# Swaps in a minibinder against a muconolactone isomerase domain-containing protein

An asparagine in a loop of the target, a muconolactone isomerase domain-containing protein from Actinomycetota, meets both helices that this 83-residue minibinder presents. The rest of the site includes an acidic stretch of helix and a partly hydrophobic patch. All structures and binding effects here are computed, and would take experiments to confirm.

Target sequence: MKFLVIDRGGSIELSPTEGESLFMQTRDWVRDMMDSGKIEMAYALSGEMASVMIYNVESNEELDDMLQDYPLSNYSVFEVYPLSDALRSFEKAAGVFGMRRQMAA

Starting binder: GEEAKERRRYIRRLARRLGKYVQRNPDSVNEEVAEKAKELVRALVLPDSEETAAEIVEDIRELARALKKNGHEEVAEEYLEAV

Backbone model:
């Protein structure tokens, strides 16, 4: 199962040393999840305190657990979107229009 | 070992969930609860260790007790049992 997760940062009231530690822990965690295939891709939104990642999980419960393991979790607002195959979706939509064309004939 | 690491991960998940509960309900909690929630969330910034895990467990208990006094009894009992 694949999910698009957008993580938008809130206010972070930490010392520079604590902030540095937190973001390095986050980088290391994301790298570990990418190495295992649990995160398929990860990018920062240019010019924003935000990121976008695709989670590759077996269940909603696994996704929830991973979002709680995410080191920035308490400083984050998550937007979560389930994903499906885009090409299949376009083919299905085209098929609906093909049926309408046949019925109008 | 691996069991200890898994327990520390579980403890951190509990702490993050409880911290989020307070963060999402700022108008329903008193000043003591809000301050203890900040203390819990700051402890999560510390590197993973047995010492930090023990601190986090105690911070969970303190926050849960404050929540119980503030009328959040069901949530408080859930987390006191879990740690």
């Amino acid at each position: 199962m694949k999910f698009l997760v957008i993580d938008r940062g809130g206010s972070i009231e930490l010392s520079p040393t604590e902030g540095e530690s937190l973001f390095m822990q986050t980088r290391d965690w994301v790298r570990d999840m990418m190495d295992s295939g649990k995160i398929e891709m990860a990018y920062a939104l240019s010019g924003e305190m935000a990121s976008v990642m695709i989670y590759n999980v077996e269940s909603n419960e696994e996704l929830d657990d991973m979002l709680q393991d995410y080191p920035l979790s308490n400083y984050s607002v998550f937007e979560v979107y389930p994903l499906s195959d885009a090409l299949r979706s376009f083919e299905k939509a085209a098929g609906v229009f093909g049926m309408r064309r046949q019925m109008a004939a | 070992g691996e069991e200890a690491k898994e327990r520390r991960r579980y403890i951190r998940r509990l702490a993050r969930r409880l911290g989020k509960y307070v963060q999402r309900n700022p108008d329903s909690v008193n000043e003591e609860v809000a301050e203890k929630a900040k203390e819990l969330v700051r402890a999560l910034v510390l590197p993973d260790s047995e010492e930090t895990a023990a601190e986090i467990v105690e911070d969970i208990r303190e926050l849960a007790r404050a929540l119980k006094k503030n009328g959040h009894e069901e949530v408080a009992e859930e987390y006191l049992e879990a740690v």

The asparagine is the target's N74. Binder helix 1 also contacts the target's D64, D65, Q68, D69 and S73, while helix 2 reaches E13, L14, E18, Q25 and Y75. Each trial is compared with the working design, meaning the best so far.

## Trial 1: R16→N + K20→S

In binder helix 1, R16 hydrogen-bonds to the backbone of target Q68, lies against target N74, and bonds to N74 through its own backbone. Binder K20 hydrogen-bonds to target S73. The pair is predicted to make the design bind far worse, and is dropped. The variant has no reliable placement on the target. The shorter side chains probably cannot reach the old partners, though either swap could be responsible.

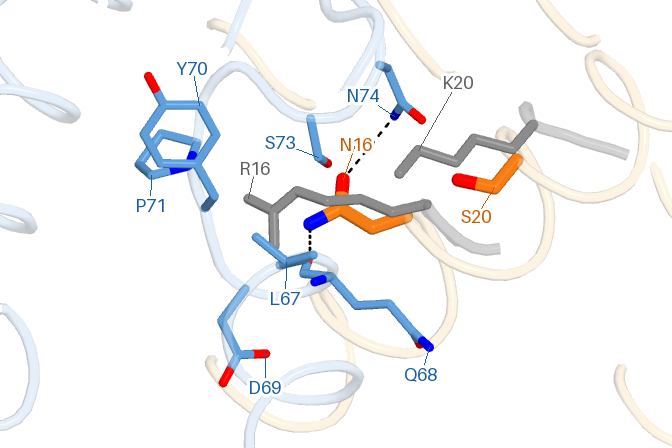
R16→N + K20→S near target Q68, S73 and N74, with old side chains in gray, new ones in orange and target residues in blue. These views use one predicted model apiece and draw its polar contacts as dashes; only those that persist from model to model count as bonds in the text.

## Trial 2: G1→S

G1, in a loop at the binder's N-terminus, makes no lasting contact with the target. As modeled, the swap is a non-event for binding, and the working design stands. Serine makes no steady contact either, which likely explains the result.

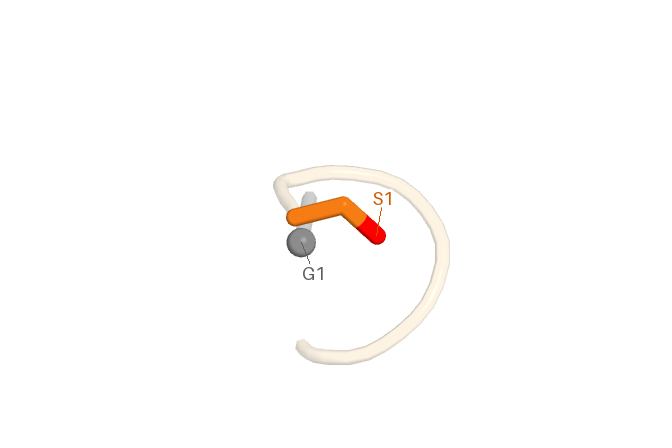
G1→S, with no target residue close enough to draw.

## Trial 3: E73→K

Binder E73 sits in helix 4 and has no regular partner on the target. Our model suggests that reversing its charge has little effect on recognition, and the swap is not kept. The lysine finds no partner either, presumably lying too far from the target's acidic residues to benefit.

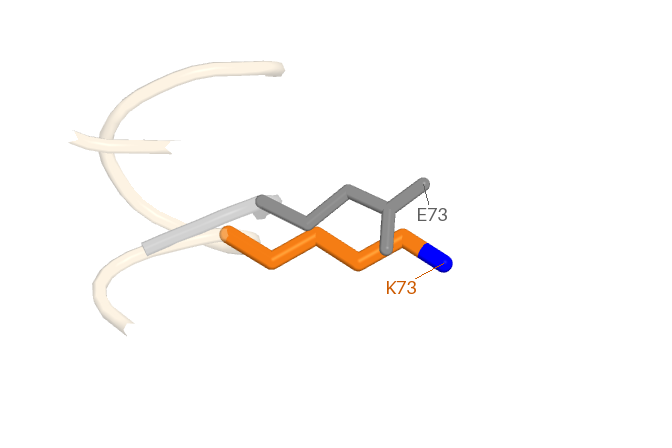
E73→K, with no target residue within drawing range.

## Trial 4: R16→T + K20→H

Threonine and histidine replace the helix 1 residues that engage target Q68, S73 and N74. Predicted affinity after the pair is sharply reduced, so it is discarded. No dependable bound arrangement emerges. Both replacements are shorter and usually uncharged, so lost reach and lost positive charge are both plausible causes.

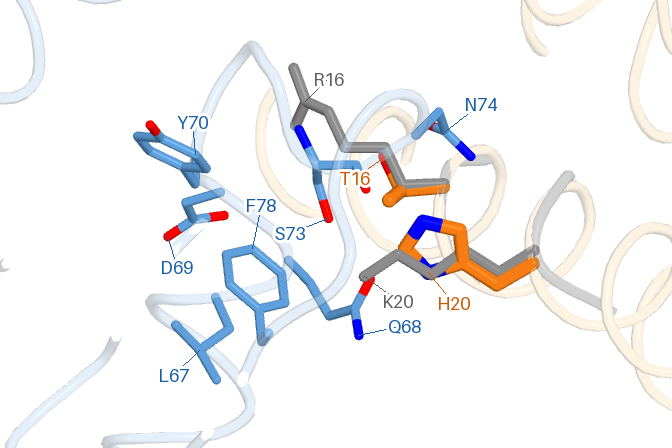
R16→T + K20→H, laid onto the earlier design's pose, with target Q68, S73 and N74.

## Trial 5: Q23→H + R42→I

Binder Q23, in helix 1, rests against target N74 and hydrogen-bonds to its backbone and side chain. Binder R42, in helix 2, bonds to the backbone of target E13, touches L14 and forms a salt bridge with E18. Modeled together, the swaps appear to impair binding severely, and neither is kept. The new contacts are uncertain. Isoleucine cannot make arginine's polar bonds, and histidine's ring may be a poor substitute for an amide, but their effects cannot be separated.

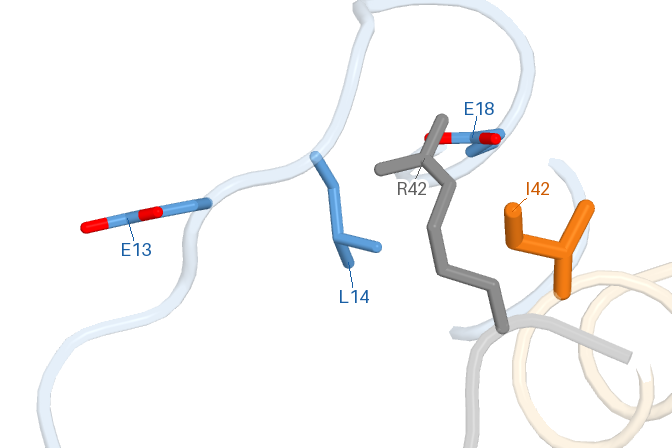
R42→I beside target E13, L14 and E18.

## Trial 6: R13→S + R16→Y

Binder R13, in helix 1, lies against target D65, Q68 and D69, forming salt bridges with the aspartates. A turn along, binder R16 holds target Q68 and N74. With these swaps, the predicted interaction is badly undermined, and both arginines stay. The variant finds no convincing position, possibly because it loses positive charge opposite an acidic surface.

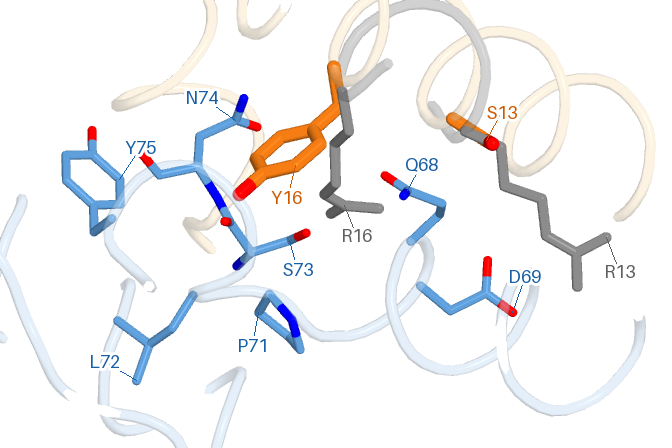
R13→S + R16→Y, overlaid on the earlier design's pose, with target Q68, D69 and N74.

## Trial 7: R13→N

Binder R13, the salt-bridge partner of target D65 and D69, now changes alone. Asparagine is predicted to make the design bind far worse, and is not adopted. The complex is too uncertain to assign contacts. A short, neutral amide cannot form salt bridges, so the result suggests that arginine's charge, reach or both matter here.

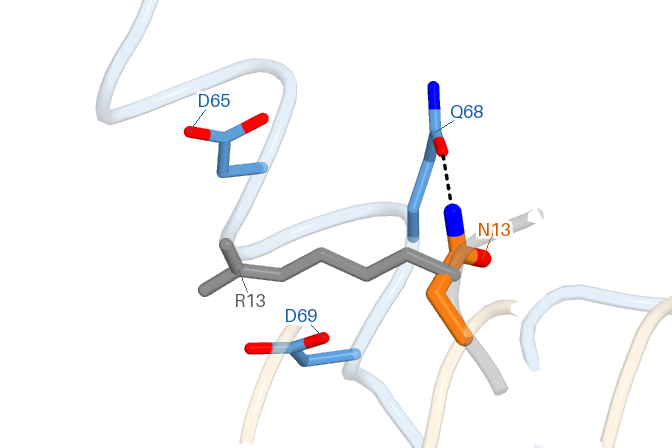
R13→N with target D65, Q68 and D69.

## Trial 8: Q23→H + V45→L

Binder Q23 bonds to target N74. Binder V45, in helix 2, nestles against target L14 and E18, and its backbone hydrogen-bonds to target Q25. The pair reads as a large loss for predicted binding, and is set aside. No clear binding mode results. Leucine may crowd the patch, or histidine may disturb the bonds to N74.

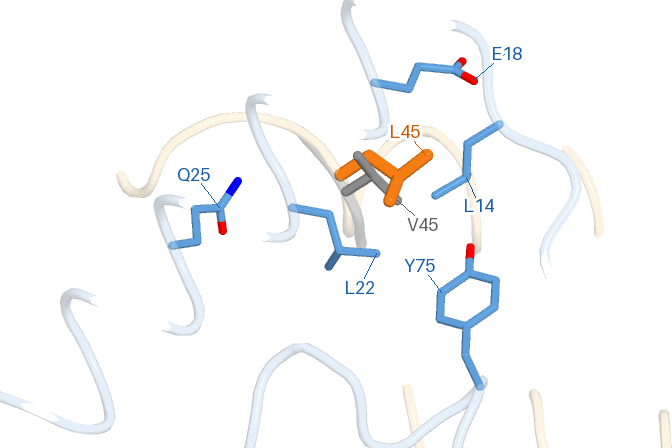
V45→L among target L14, E18, L22, Q25 and Y75.

## Trial 9: R16→Y

Tyrosine alone replaces binder R16, which spans target Q68 and N74. Our model suggests that this greatly hinders recognition, so the working design stands. The binder cannot be placed with confidence even though its R13 is intact. A rigid, neutral ring probably cannot reproduce the way arginine reaches the target backbone.

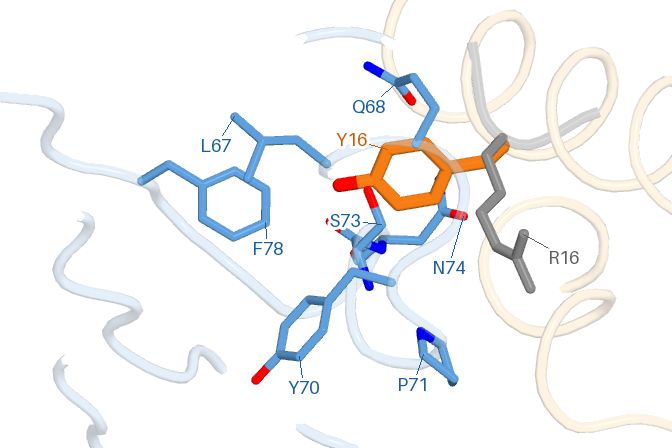
R16→Y, superposed on the earlier design's pose, near target Q68, P71 and N74.

## Trial 10: R16→Q

Binder R16, with its hydrogen bond to the backbone of target Q68, becomes glutamine. Expected affinity after the swap is much reduced, and arginine is retained. There is no trustworthy complex to inspect. Glutamine is flexible and can donate hydrogen bonds, so those properties alone seem insufficient without arginine's length and charged tip.

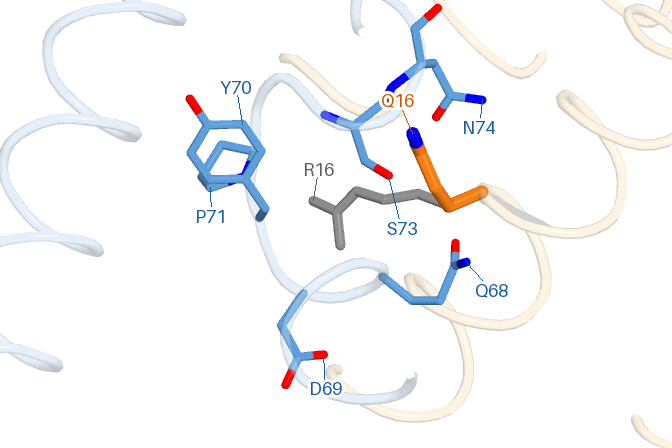
R16→Q, laid onto the earlier design's pose, near target Q68, D69 and N74.

## Trial 11: R16→E + V41→I

Binder V41, in helix 2, sits against target N74 and Y75, while binder R16 engages target Q68 and N74. In the model, the pair appears to impair binding heavily, and is dropped. The bound arrangement is unresolved. Glutamate may be repelled by the target's nearby aspartates. Since losing R16 is damaging by itself, the trial says little about isoleucine.

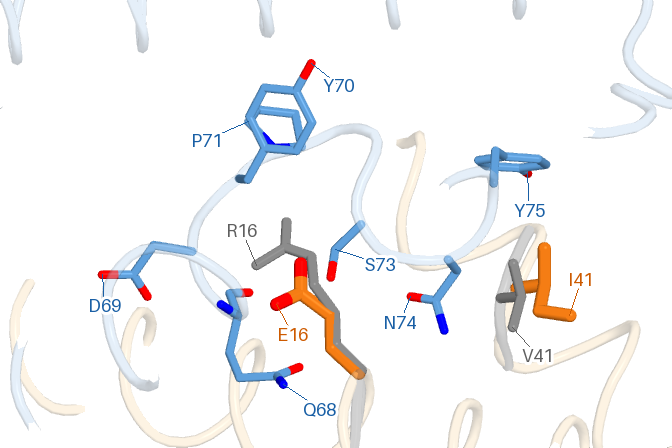
R16→E + V41→I, overlaid on the earlier design's pose, with target Q68, D69, N74 and Y75.

## Trial 12: R16→K

Lysine, also positively charged, replaces binder R16 opposite target Q68 and N74. Owing to this swap, the computed interaction is severely undermined, and it is not kept. The binder has no well-defined position, so charge alone appears inadequate. Arginine's long reach and flat guanidinium group, which donates hydrogen bonds in several directions, are the likely requirement, as no replacement tried offers that combination.

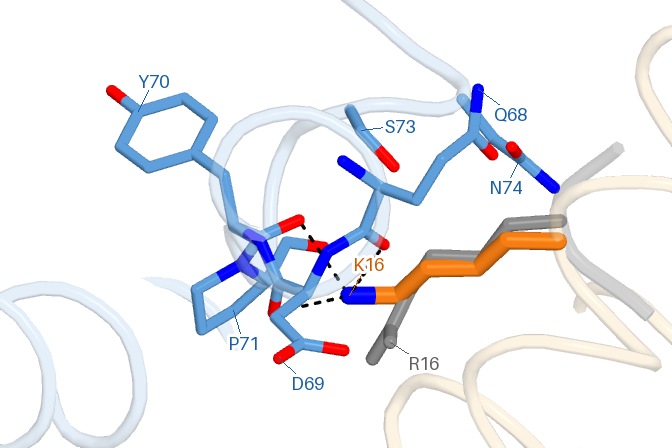
R16→K near target Q68, D69, S73 and N74.

## Trial 13: R13→Q + Q23→S

In helix 1, binder R13 pairs with target D65 and D69, and binder Q23 bonds to target N74. The swaps are predicted to make the design bind worse, and are left out. No reliable contacts can be read. Glutamine, like asparagine earlier, gives up the salt bridges, and serine may fall short of N74. The contacts do not explain why this loss is milder than that from R13→N alone.

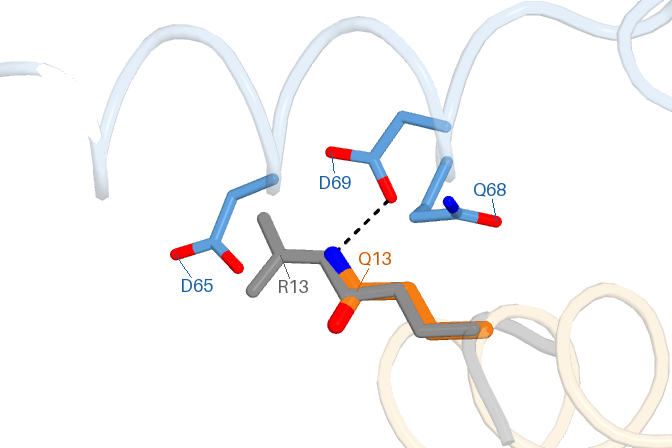
R13→Q with target D65, Q68 and D69.

## Trial 14: R9→N + Q23→H

Binder R9 leans on target D69, and binder Q23, farther along helix 1, bonds to target N74. By prediction, the pair is a heavy loss for binding, and the working design stays. The variant's placement is doubtful. Every variant with Q23→H has fared poorly, which casts suspicion on histidine, but each carries another swap. Removing a positive charge near D69 could also contribute.

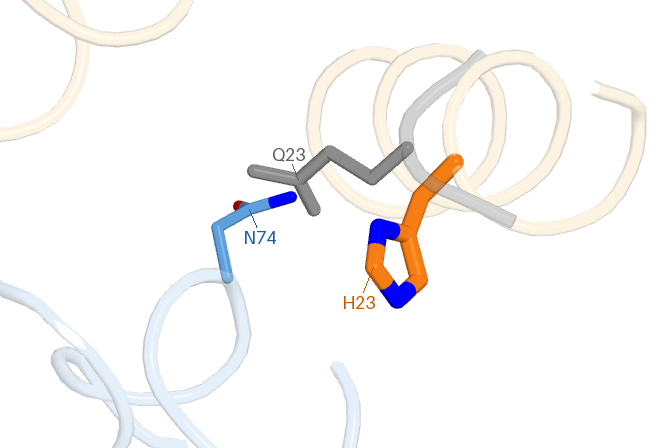
Q23→H, superposed on the earlier design's pose, beside target N74.

## Trial 15: G19→V + V41→L

Binder G19, in helix 1, only grazes target N74, while binder V41 meets target N74 and Y75 from helix 2. Our model suggests that the pair greatly enhances recognition, and both swaps enter the working design.

V19 and L41 both press against N74. L41 lacks the old Y75 contact, while binder V45 gains one with target L22. The added nonpolar bulk probably fills space around the asparagine and may shield its hydrogen bonds from water. Replacing glycine could also steady helix 1. Neither swap is tested alone, so the credit belongs to the pair.

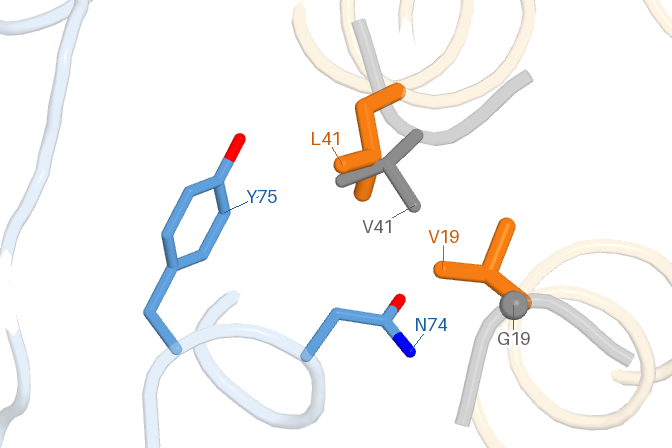
G19→V + V41→L with target N74 and Y75.

## Trial 16: E62→D

Binder E62 lies in helix 3, without a persistent target contact. Predicted affinity after the swap is essentially unchanged, and glutamate stays. Aspartate keeps the charge and likewise has no steady partner, so the interface probably sees little difference.

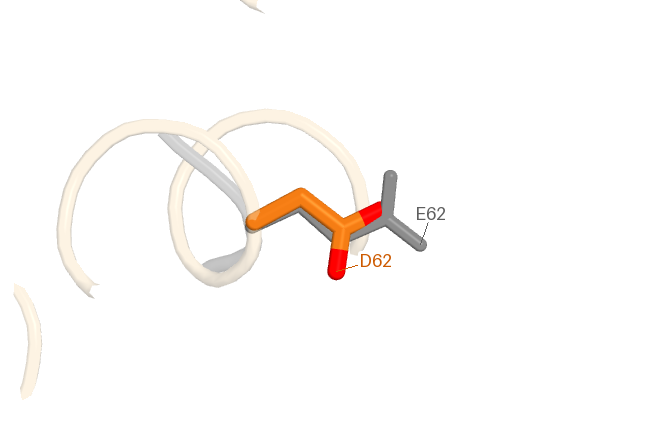
E62→D, with no target residue near enough to show.

## Trial 17: L41→Y

Binder L41 rests against target N74 in the working design. Modeled in its place, tyrosine appears to impair binding greatly, so leucine is kept. No credible bound position is found. The large, stiff ring may not fit a space that accepts valine or leucine, or its hydroxyl may be buried without a partner.

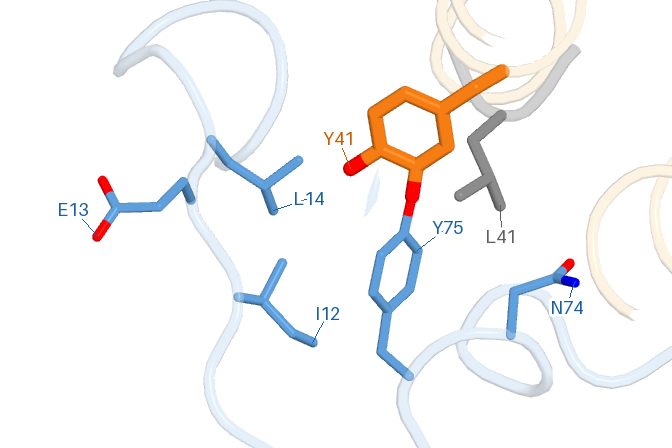
L41→Y among target I12, E13, L14, N74 and Y75.

## Trial 18: V45→T

In the working design, binder V45 touches target E18 and L22, and its backbone hydrogen-bonds to target S21 and Q25. With threonine there, the predicted interaction is reinforced, and the swap is carried forward.

T45 keeps the backbone bonds and the E18 contact, and touches target L14 in place of L22. Binder R42 also settles against target E18. Threonine has nearly valine's shape, with a hydroxyl replacing a methyl, which may suit a patch that mixes leucine and glutamate. No new side-chain hydrogen bond appears, so that explanation is tentative.

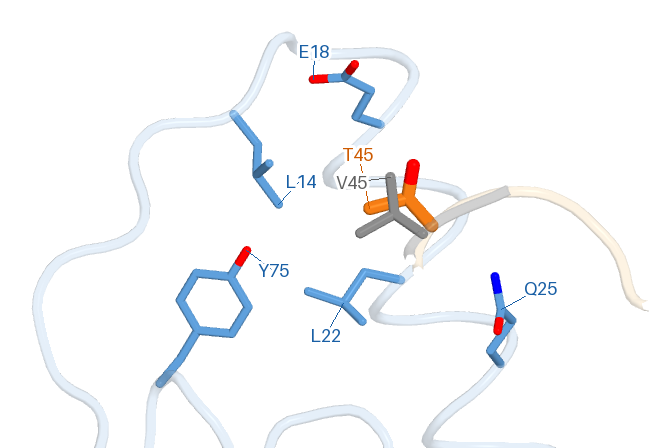
V45→T among target L14, E18, L22, Q25 and Y75.

## Final design: G19→V + V41→L + V45→T

The best design carries these three swaps. It is predicted to bind far better than the start, with a confidently modeled interface.

Final binder: GEEAKERRRYIRRLARRLVKYVQRNPDSVNEEVAEKAKELLRALTLPDSEETAAEIVEDIRELARALKKNGHEEVAEEYLEAV

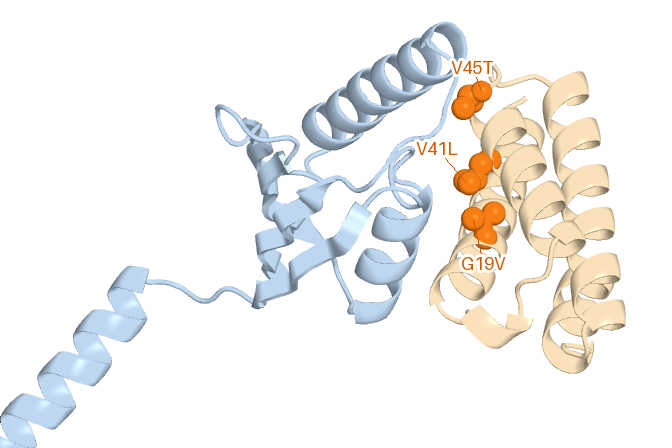
The whole final complex, with the target in pale blue, the binder in pale orange and the side chains that differ from the start as orange spheres.

## What this target wants from a binder

The predictions favor a basic face on binder helix 1 opposite the target's acidic helix. Binder R13 forms salt bridges with target D65 and D69, and binder R16 reaches the backbone of target Q68 while lying against N74. Single swaps support arginine at both positions, and even lysine is a poor substitute at 16. Binder R9 touches target D69, binder R17 pairs with target D64 and D65, and binder K20 bonds to target S73, though none is tested alone.

Around target N74, the predictions favor close aliphatic packing, supplied jointly by binder V19 and L41, alongside the hydrogen-bonding amide of binder Q23. Near target L14 and E18, they favor a small, branched, polar threonine at binder position 45, with R42 beside it.

The changes to avoid, by these predictions, are replacing binder R13 or R16 and putting tyrosine at 41. Histidine or serine at 23, isoleucine at 42 and leucine at 45 are suspect, but appear only in paired swaps. The swaps away from the interface, at binder positions 1, 62 and 73, offer no expected gain.